Side-chain preferences of a minibinder against a Thiomicrospira thiol:disulfide interchange protein

This site on the Thiomicrospira thiol:disulfide interchange protein mixes aromatic and aliphatic side chains with amides and charges of both signs. A binder must cover the nonpolar surface while leaving the polar groups with partners or access to water. Variants of a 66-residue minibinder were compared here. All structures and changes in binding were computed from predicted interfaces, not measured.

Target sequence: MQTKLTRRQAVRLTGAGLLSGLAFSQPALAKLNPGIDYREVREIQSIAPHSKQVTEVFFYGCPHCYNLQNSLYEWLATKPTSVHFERMPAVLNNQSWIFMARVYYAAEDLGIIEQSNRSFFDALHRDRLPLSNLGNIAEFHSEFGVTTDQFVQSFNSFKVDQAVRRAQRRTQAYGIEGVPSLIVNGRYLTDLTLSGGHQPLWQNVNNLLNLEA

Starting binder: QETEEEVEQKMWKEFDKDFKEFKKEKGLPEDYLFDEEFQKIFDEFAKKWLEENYGKDSEFYKAFME

Here is the predicted structure of the unmutated complex.
Amino acid sequence: MQTKLTRRQAVRLTGAGLLSGLAFSQPALAKLNPGIDYREVREIQSIAPHSKQVTEVFFYGCPHCYNLQNSLYEWLATKPTSVHFERMPAVLNNQSWIFMARVYYAAEDLGIIEQSNRSFFDALHRDRLPLSNLGNIAEFHSEFGVTTDQFVQSFNSFKVDQAVRRAQRRTQAYGIEGVPSLIVNGRYLTDLTLSGGHQPLWQNVNNLLNLEA
Amino acid sequence: QETEEEVEQKMWKEFDKDFKEFKKEKGLPEDYLFDEEFQKIFDEFAKKWLEENYGKDSEFYKAFME
């Protein structure tokens, strides 16, 4: 049942001496195990030169993506300002993923995504509002300072179409098989399964940010 | 001396205007749920429109065709 090595593999001490109080007094180098704690993306994606980036890959309909939001906002509050954060809706082979990606990019286009994103997750998962049609979704977003017509126009626009096509190509290039996923520097992928929970996830993200690209 | 961002925003506005007129001309719905038939109509219009306005060698056309 529990044959998987523990998270302590990053500090696995081969030939360690005494086990008691000395273990915490010794500096431990965190070690990332390829294929266990993270994997490489299928196709490395460019980022700005000399920059560091974390991309949240998500789907609004996913309960695990909703549950990630608390620890994500805690991490955002402590990340270095030099680390760029972006969100990308995953576009897998399903019309509902395309539709929800368009919702995200319409809110981004209209400049309301930072206000609306968490509320929209709440509306879907906590409040269980019927937000599966464009009319109801436009009405929801009208509470953030846009009209329903503005939202519908953005949702149907060429700009949003192009953003969704880029997200689809990036979804494939990263090799996304499930959400939520964290992409670090366009090269590394980790998730809740690979990392083993919310706290180890963000520790792995921070460690991956320091790997040379 | 427009930035790349300003050029791109202008392109989107011009496209959306012309596509809206195209939909009226063809009797297509102004608002609708996304589906495969609309996607094909959009793609055919966008490909021709980008070629006519920016050419096959433009970054806009090449990015759309990826």

Initially, binder Met11, Trp12, Phe15, Phe42, Leu50 and Phe64 surrounded target Phe158. Binder Asp16 hydrogen-bonded to that residue's backbone, binder Asp43 formed a salt bridge with target Arg165, and binder Phe34 rested on target Ile98 and Arg102. Each step mutated the best binder so far, called the template.

Step 1 put tyrosine in place of Trp12, a first-helix residue lying against target Phe158 and Lys159. The mutation was predicted to boost binding and entered the template. Tyrosine kept those contacts and added target Gln162, suggesting that a smaller ring with a polar tip suited this partly polar surface.

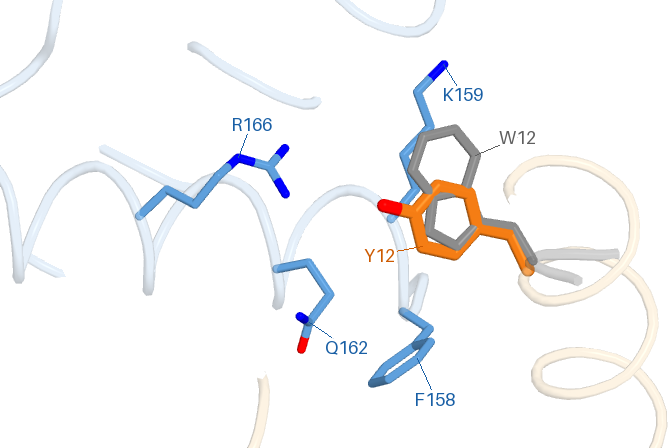
Tyrosine (orange) in place of binder Trp12 (gray), with target Phe158, Lys159, Gln162 and Arg166 in blue. These views use one predicted model apiece and draw its polar contacts as dashes; the discussion ignores those that don't recur across predictions.

Step 2 combined tryptophan in place of Tyr12 with tyrosine in place of Gln39, a second-helix residue that grazed target Asp161 and Arg165. The pair greatly underperformed in silico and was dropped. The binder could not be placed reliably, so contacts offered no explanation, and the effect at position 39 was not isolated.

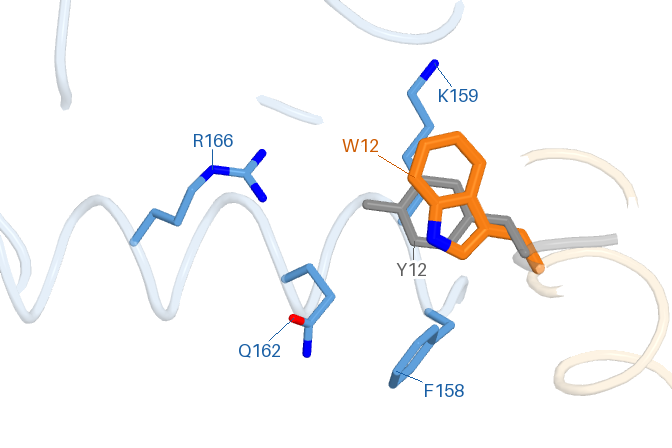
Tryptophan in place of binder Tyr12, beside target Phe158, Lys159 and Gln162.

Step 3 placed leucine at the position of Asp16, which met target Ser157 and the Phe158 backbone, and tyrosine in place of Phe42, which touched target Phe158 and Asp161. Predicted binding diminished sharply, and the template stood. No dependable pose emerged. Leucine cannot make aspartate's hydrogen bond, a plausible cost, although either mutation could have been responsible.

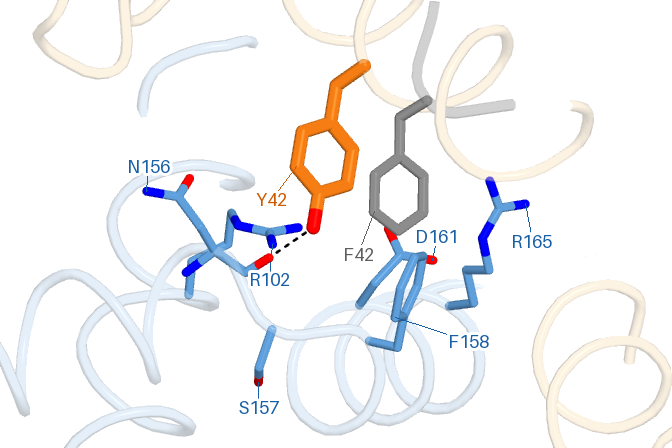
Tyrosine in place of binder Phe42, near target Phe158, Asp161 and Arg165.

Step 4 put asparagine in place of Asp31, a loop residue in faint contact with target Val152 and Asn156. This variant far outperformed the template in silico and replaced it. Asn31 lay against target Leu134 and hydrogen-bonded to target Asn156. A neutral amide can both donate and accept hydrogen bonds, and was probably easier than a carboxylate to bury beside leucine.

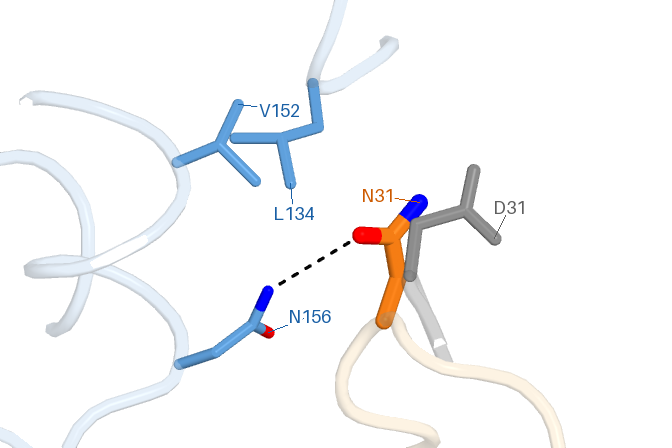
Asparagine in place of binder Asp31, with the old binder overlaid on the new pose, near target Leu134, Val152 and Asn156.

Step 5 tried lysine in place of Phe42, whose ring met target Phe158 and Asp161. Predicted binding was essentially unchanged, and phenylalanine stayed. Lysine formed a salt bridge with target Asp161. Binder Gln9 and Leu33 gained contacts with target Lys159 and Arg102, respectively, while binder Ala46 replaced Leu50 against target Phe158. The new interactions may have offset the lost aromatic packing.

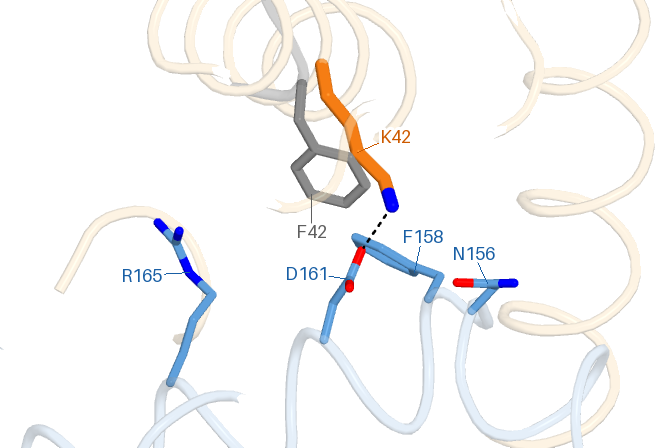
Lysine in place of binder Phe42, near target Asn156, Phe158 and Asp161.

Step 6 put tyrosine in place of Phe34, a loop residue by then nestled among target Gln95, Ile98, Phe99 and Arg102. The mutation was predicted to diminish binding and was discarded. On the target, tyrosine retained Ile98 and Arg102 and reached Phe155, but lost Gln95 and Phe99. Its hydroxyl may have been awkward to accommodate in this largely nonpolar patch, shifting the ring.

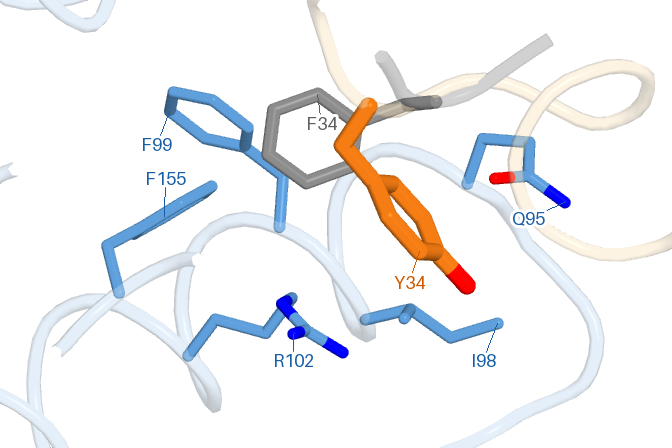
Tyrosine in place of binder Phe34, with the old binder overlaid on the new pose, among target Gln95, Ile98, Phe99, Arg102 and Phe155.

Step 7 introduced threonine in place of Asp35 and arginine in place of Glu66, loop residues that only brushed target Gln95 and Arg169, respectively. Together they were predicted to boost binding, and both were carried forward. The new residues touched the same partners just as lightly, leaving the gain unexplained.

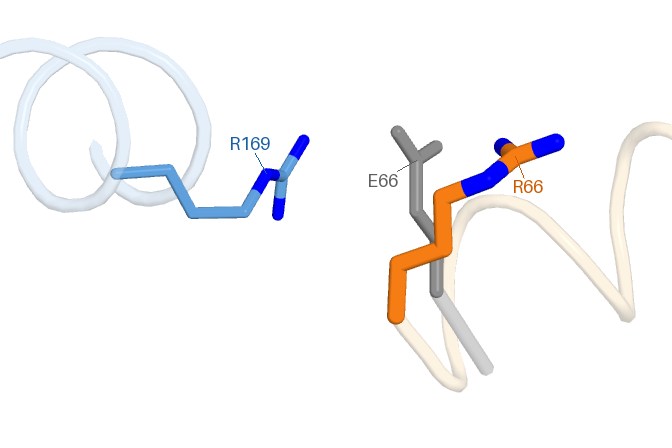
Arginine in place of binder Glu66, beside target Arg169.

Step 8 paired proline in place of Phe34 with lysine in place of Phe42. Phe34 now covered target Gln95, Ile98, Phe99, Arg102 and Phe155, its backbone hydrogen-bonding to Gln95, while Phe42 still met target Phe158 and Asp161. The variant roughly matched the template in silico and was not adopted. Proline kept target Arg102 and Phe155. Lysine paired with target Asp161 and the Asn156 backbone, though close to the like-charged Arg102. Binder Asn31 lost its hydrogen bond, but new contacts from binder Tyr12, Leu33 and Ala63 may have helped balance the losses.

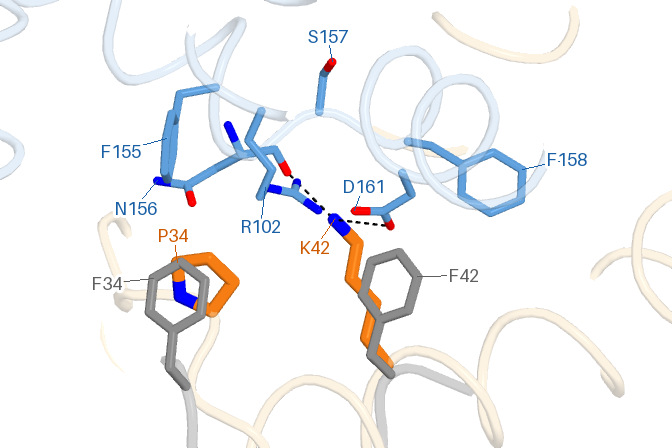
Proline and lysine in place of binder Phe34 and Phe42, with the old binder overlaid on the new pose, near target Arg102, Phe155 and Asp161.

Step 9 put aspartate in place of Asn31, the partner of target Leu134 and Asn156, and glycine in place of Phe34 on the patch around target Ile98. A large loss of binding was predicted, so neither was kept. Both positions retained only marginal contact, and binder Tyr32 lost its hold on target Arg102 and Asn156. Restoring the charge while removing the ring probably loosened the whole loop.

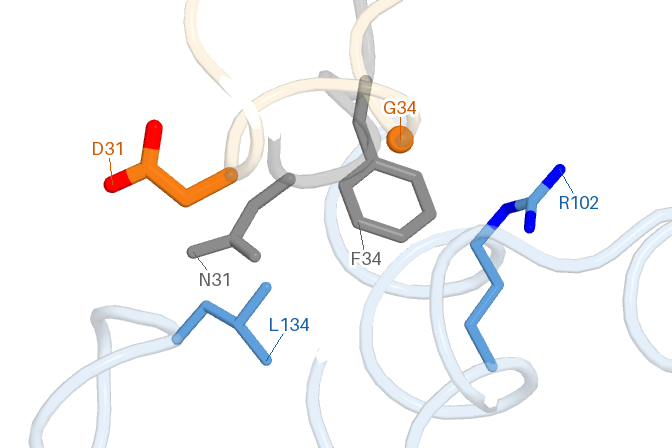
Aspartate and glycine in place of binder Asn31 and Phe34, with the old binder overlaid on the new pose, near target Arg102 and Leu134.

Step 10 tested tryptophan in place of Asp16, which sat against target Ser157 and bonded to the Phe158 backbone. The variant underperformed by a wide margin in silico and was set aside. Its position on the target was uncertain. The bulky indole presumably fitted poorly where a small hydrogen-bond acceptor had approached the target's main chain.

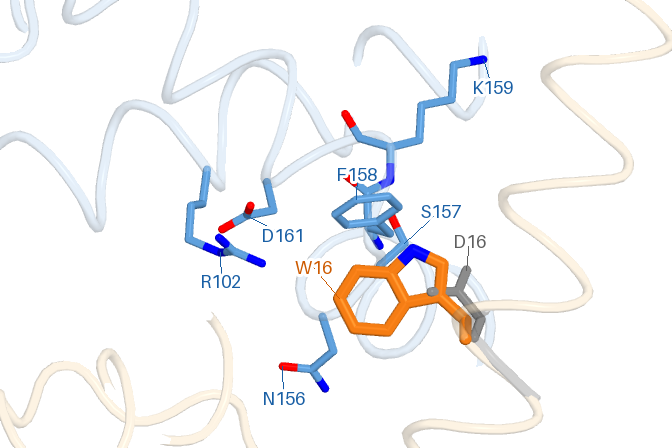
Tryptophan in place of binder Asp16, overlaid on the earlier pose, near target Ser157, Phe158 and Lys159.

Step 11 combined asparagine in place of Asp16, at that same backbone contact, with threonine in place of Phe34, on the target's Ile98 patch. The pair was predicted to diminish binding greatly, leaving the template unchanged. Asparagine preserved aspartate's contacts, whereas threonine made no lasting contact. This pointed to the vacated patch, although losing the charge at position 16 may also have mattered.

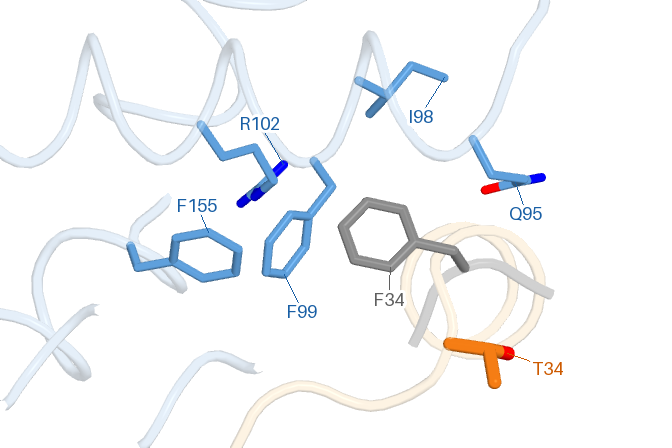
Threonine in place of binder Phe34, with target Ile98, Phe99, Arg102 and Phe155.

Step 12 put tryptophan in place of Tyr12, against target Phe158 and Lys159, and tyrosine in place of Phe34, on the target's Ile98 patch. In silico, the combination underperformed severely and was rejected. Tryptophan kept the same partners, but Tyr34 touched only target Ile98, and binder Asn31 lost its hydrogen bond. The result agreed with the separate comparisons in steps 1 and 6.

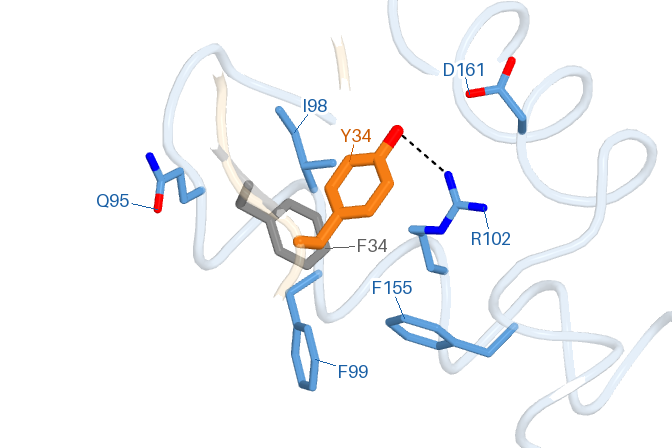
Tyrosine in place of binder Phe34, with target Gln95, Ile98, Phe99 and Arg102.

Step 13 introduced lysine in place of Glu8, a first-helix residue without persistent target contact. Computed binding diminished steeply, and glutamate was retained. No trustworthy pose was available to explain this. Repulsion from target Lys159 or altered charge pairing within the binder were possibilities only.

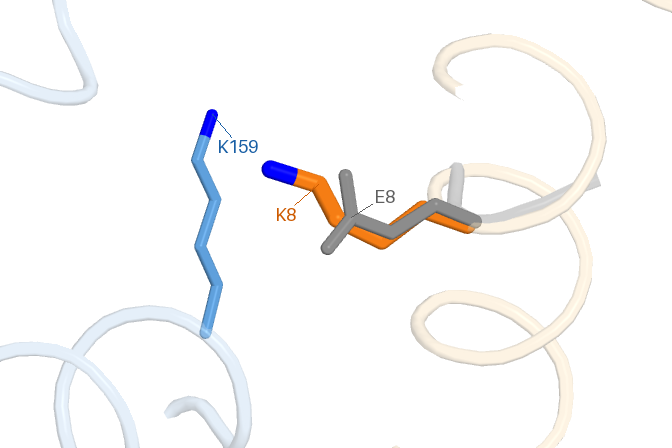
Lysine in place of binder Glu8, overlaid on the earlier pose, with target Lys159.

Step 14 put asparagine in place of Phe15, which flanked target Phe158, and leucine in place of Asp16, which bonded to that residue's backbone. The variant greatly underperformed in silico and was not retained. Its binding geometry was unresolved. Removing aromatic packing and a hydrogen-bond acceptor together probably undermined the enclosure of target Phe158.

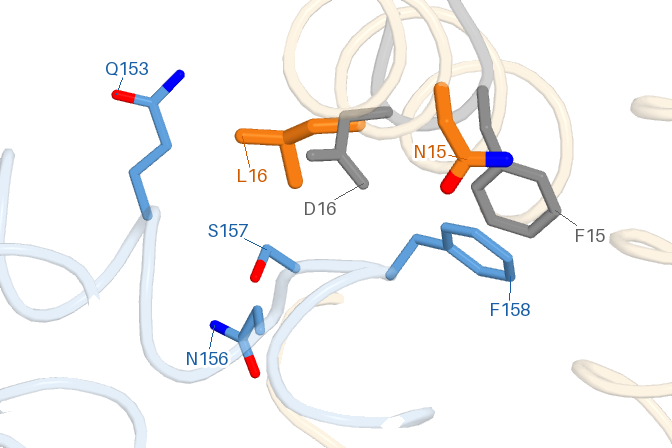
Asparagine and leucine in place of binder Phe15 and Asp16, near target Ser157 and Phe158.

Step 15 paired arginine in place of Tyr32 with aspartate in place of Phe42. Tyr32 leaned on target Arg102 and bonded through its backbone to target Asn156, while Phe42 touched target Phe158 and Asp161. The pair was predicted to boost binding and joined the template. Arg32 kept tyrosine's contacts and added a salt bridge to target Asp161 and a hydrogen bond to the Asn156 backbone, while Asp42 had no stable target partner. The added polar bonds may have outweighed repulsion from target Arg102, but neither mutation was tested alone.

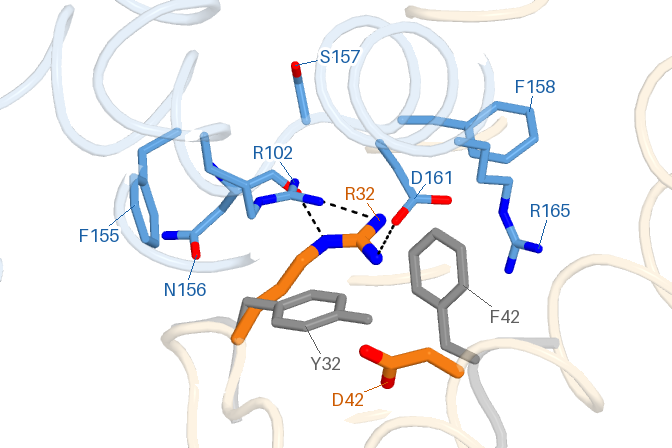
Arginine and aspartate in place of binder Tyr32 and Phe42, near target Arg102, Asn156, Phe158 and Asp161.

Step 16 put tyrosine in place of Asn31, which engaged target Leu134 and Asn156, and tryptophan in place of Arg32, which engaged target Arg102, Asn156 and Asp161. Predicted binding diminished greatly, and the template stood. Tyrosine touched target Asn156 without a hydrogen bond and lost Leu134. Tryptophan reached target Phe158 but gave up the salt bridge. Aromatic bulk apparently could not replace the matched polar interactions.

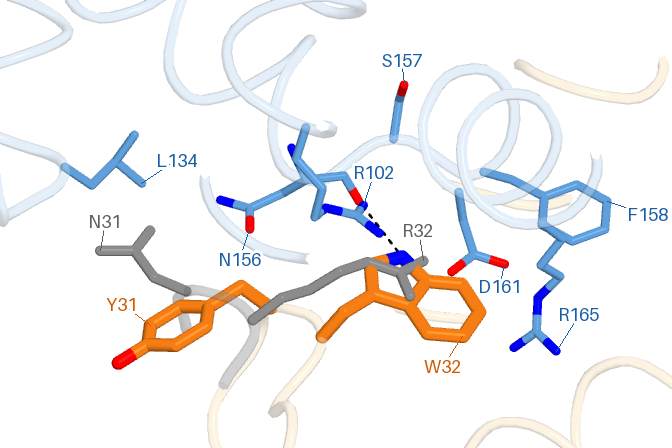
Tyrosine and tryptophan in place of binder Asn31 and Arg32, near target Arg102, Leu134, Asn156 and Asp161.

The best design was the template from step 15, which far outperformed the starting binder in silico. It carried Tyr12, Asn31, Arg32, Thr35, Asp42 and Arg66, and its interface was predicted with confidence.

Final binder: QETEEEVEQKMYKEFDKDFKEFKKEKGLPENRLFTEEFQKIDDEFAKKWLEENYGKDSEFYKAFMR

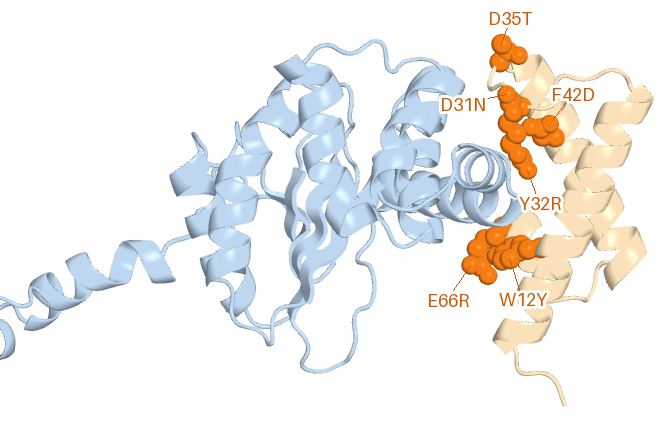
The final complex, with the target pale blue, the binder pale orange and side chains that differ from the start as orange spheres.

Overall, the predictions favored a nonpolar enclosure for target Phe158, supplied by binder Met11, Tyr12, Phe15, Ala46, Leu50 and Phe64, with tyrosine preferred to tryptophan at position 12. Beside it, they favored a small acceptor, binder Asp16, facing the target backbone. The salt bridge from binder Asp43 to target Arg165 was present in the best design but never tested directly. In the binder loop, they favored a neutral amide at 31 for target Leu134 and Asn156, and phenylalanine at 34 for the patch around target Ile98. Arginine at 32, reaching target Asp161, was favored together with aspartate at 42, a position that did not need a ring. Binder Thr35 and Arg66 were likewise supported only as a pair.

The predictions disfavored aspartate at binder position 31, lysine at 8, bulky nonpolar residues at 16 and tyrosine at 34. Glycine or threonine at 34, asparagine at 15, and the aromatic pair at 31 and 32 also fared poorly, although only combined mutations tested them. Proline at 34 was tolerated alongside lysine at 42, but brought no predicted gain.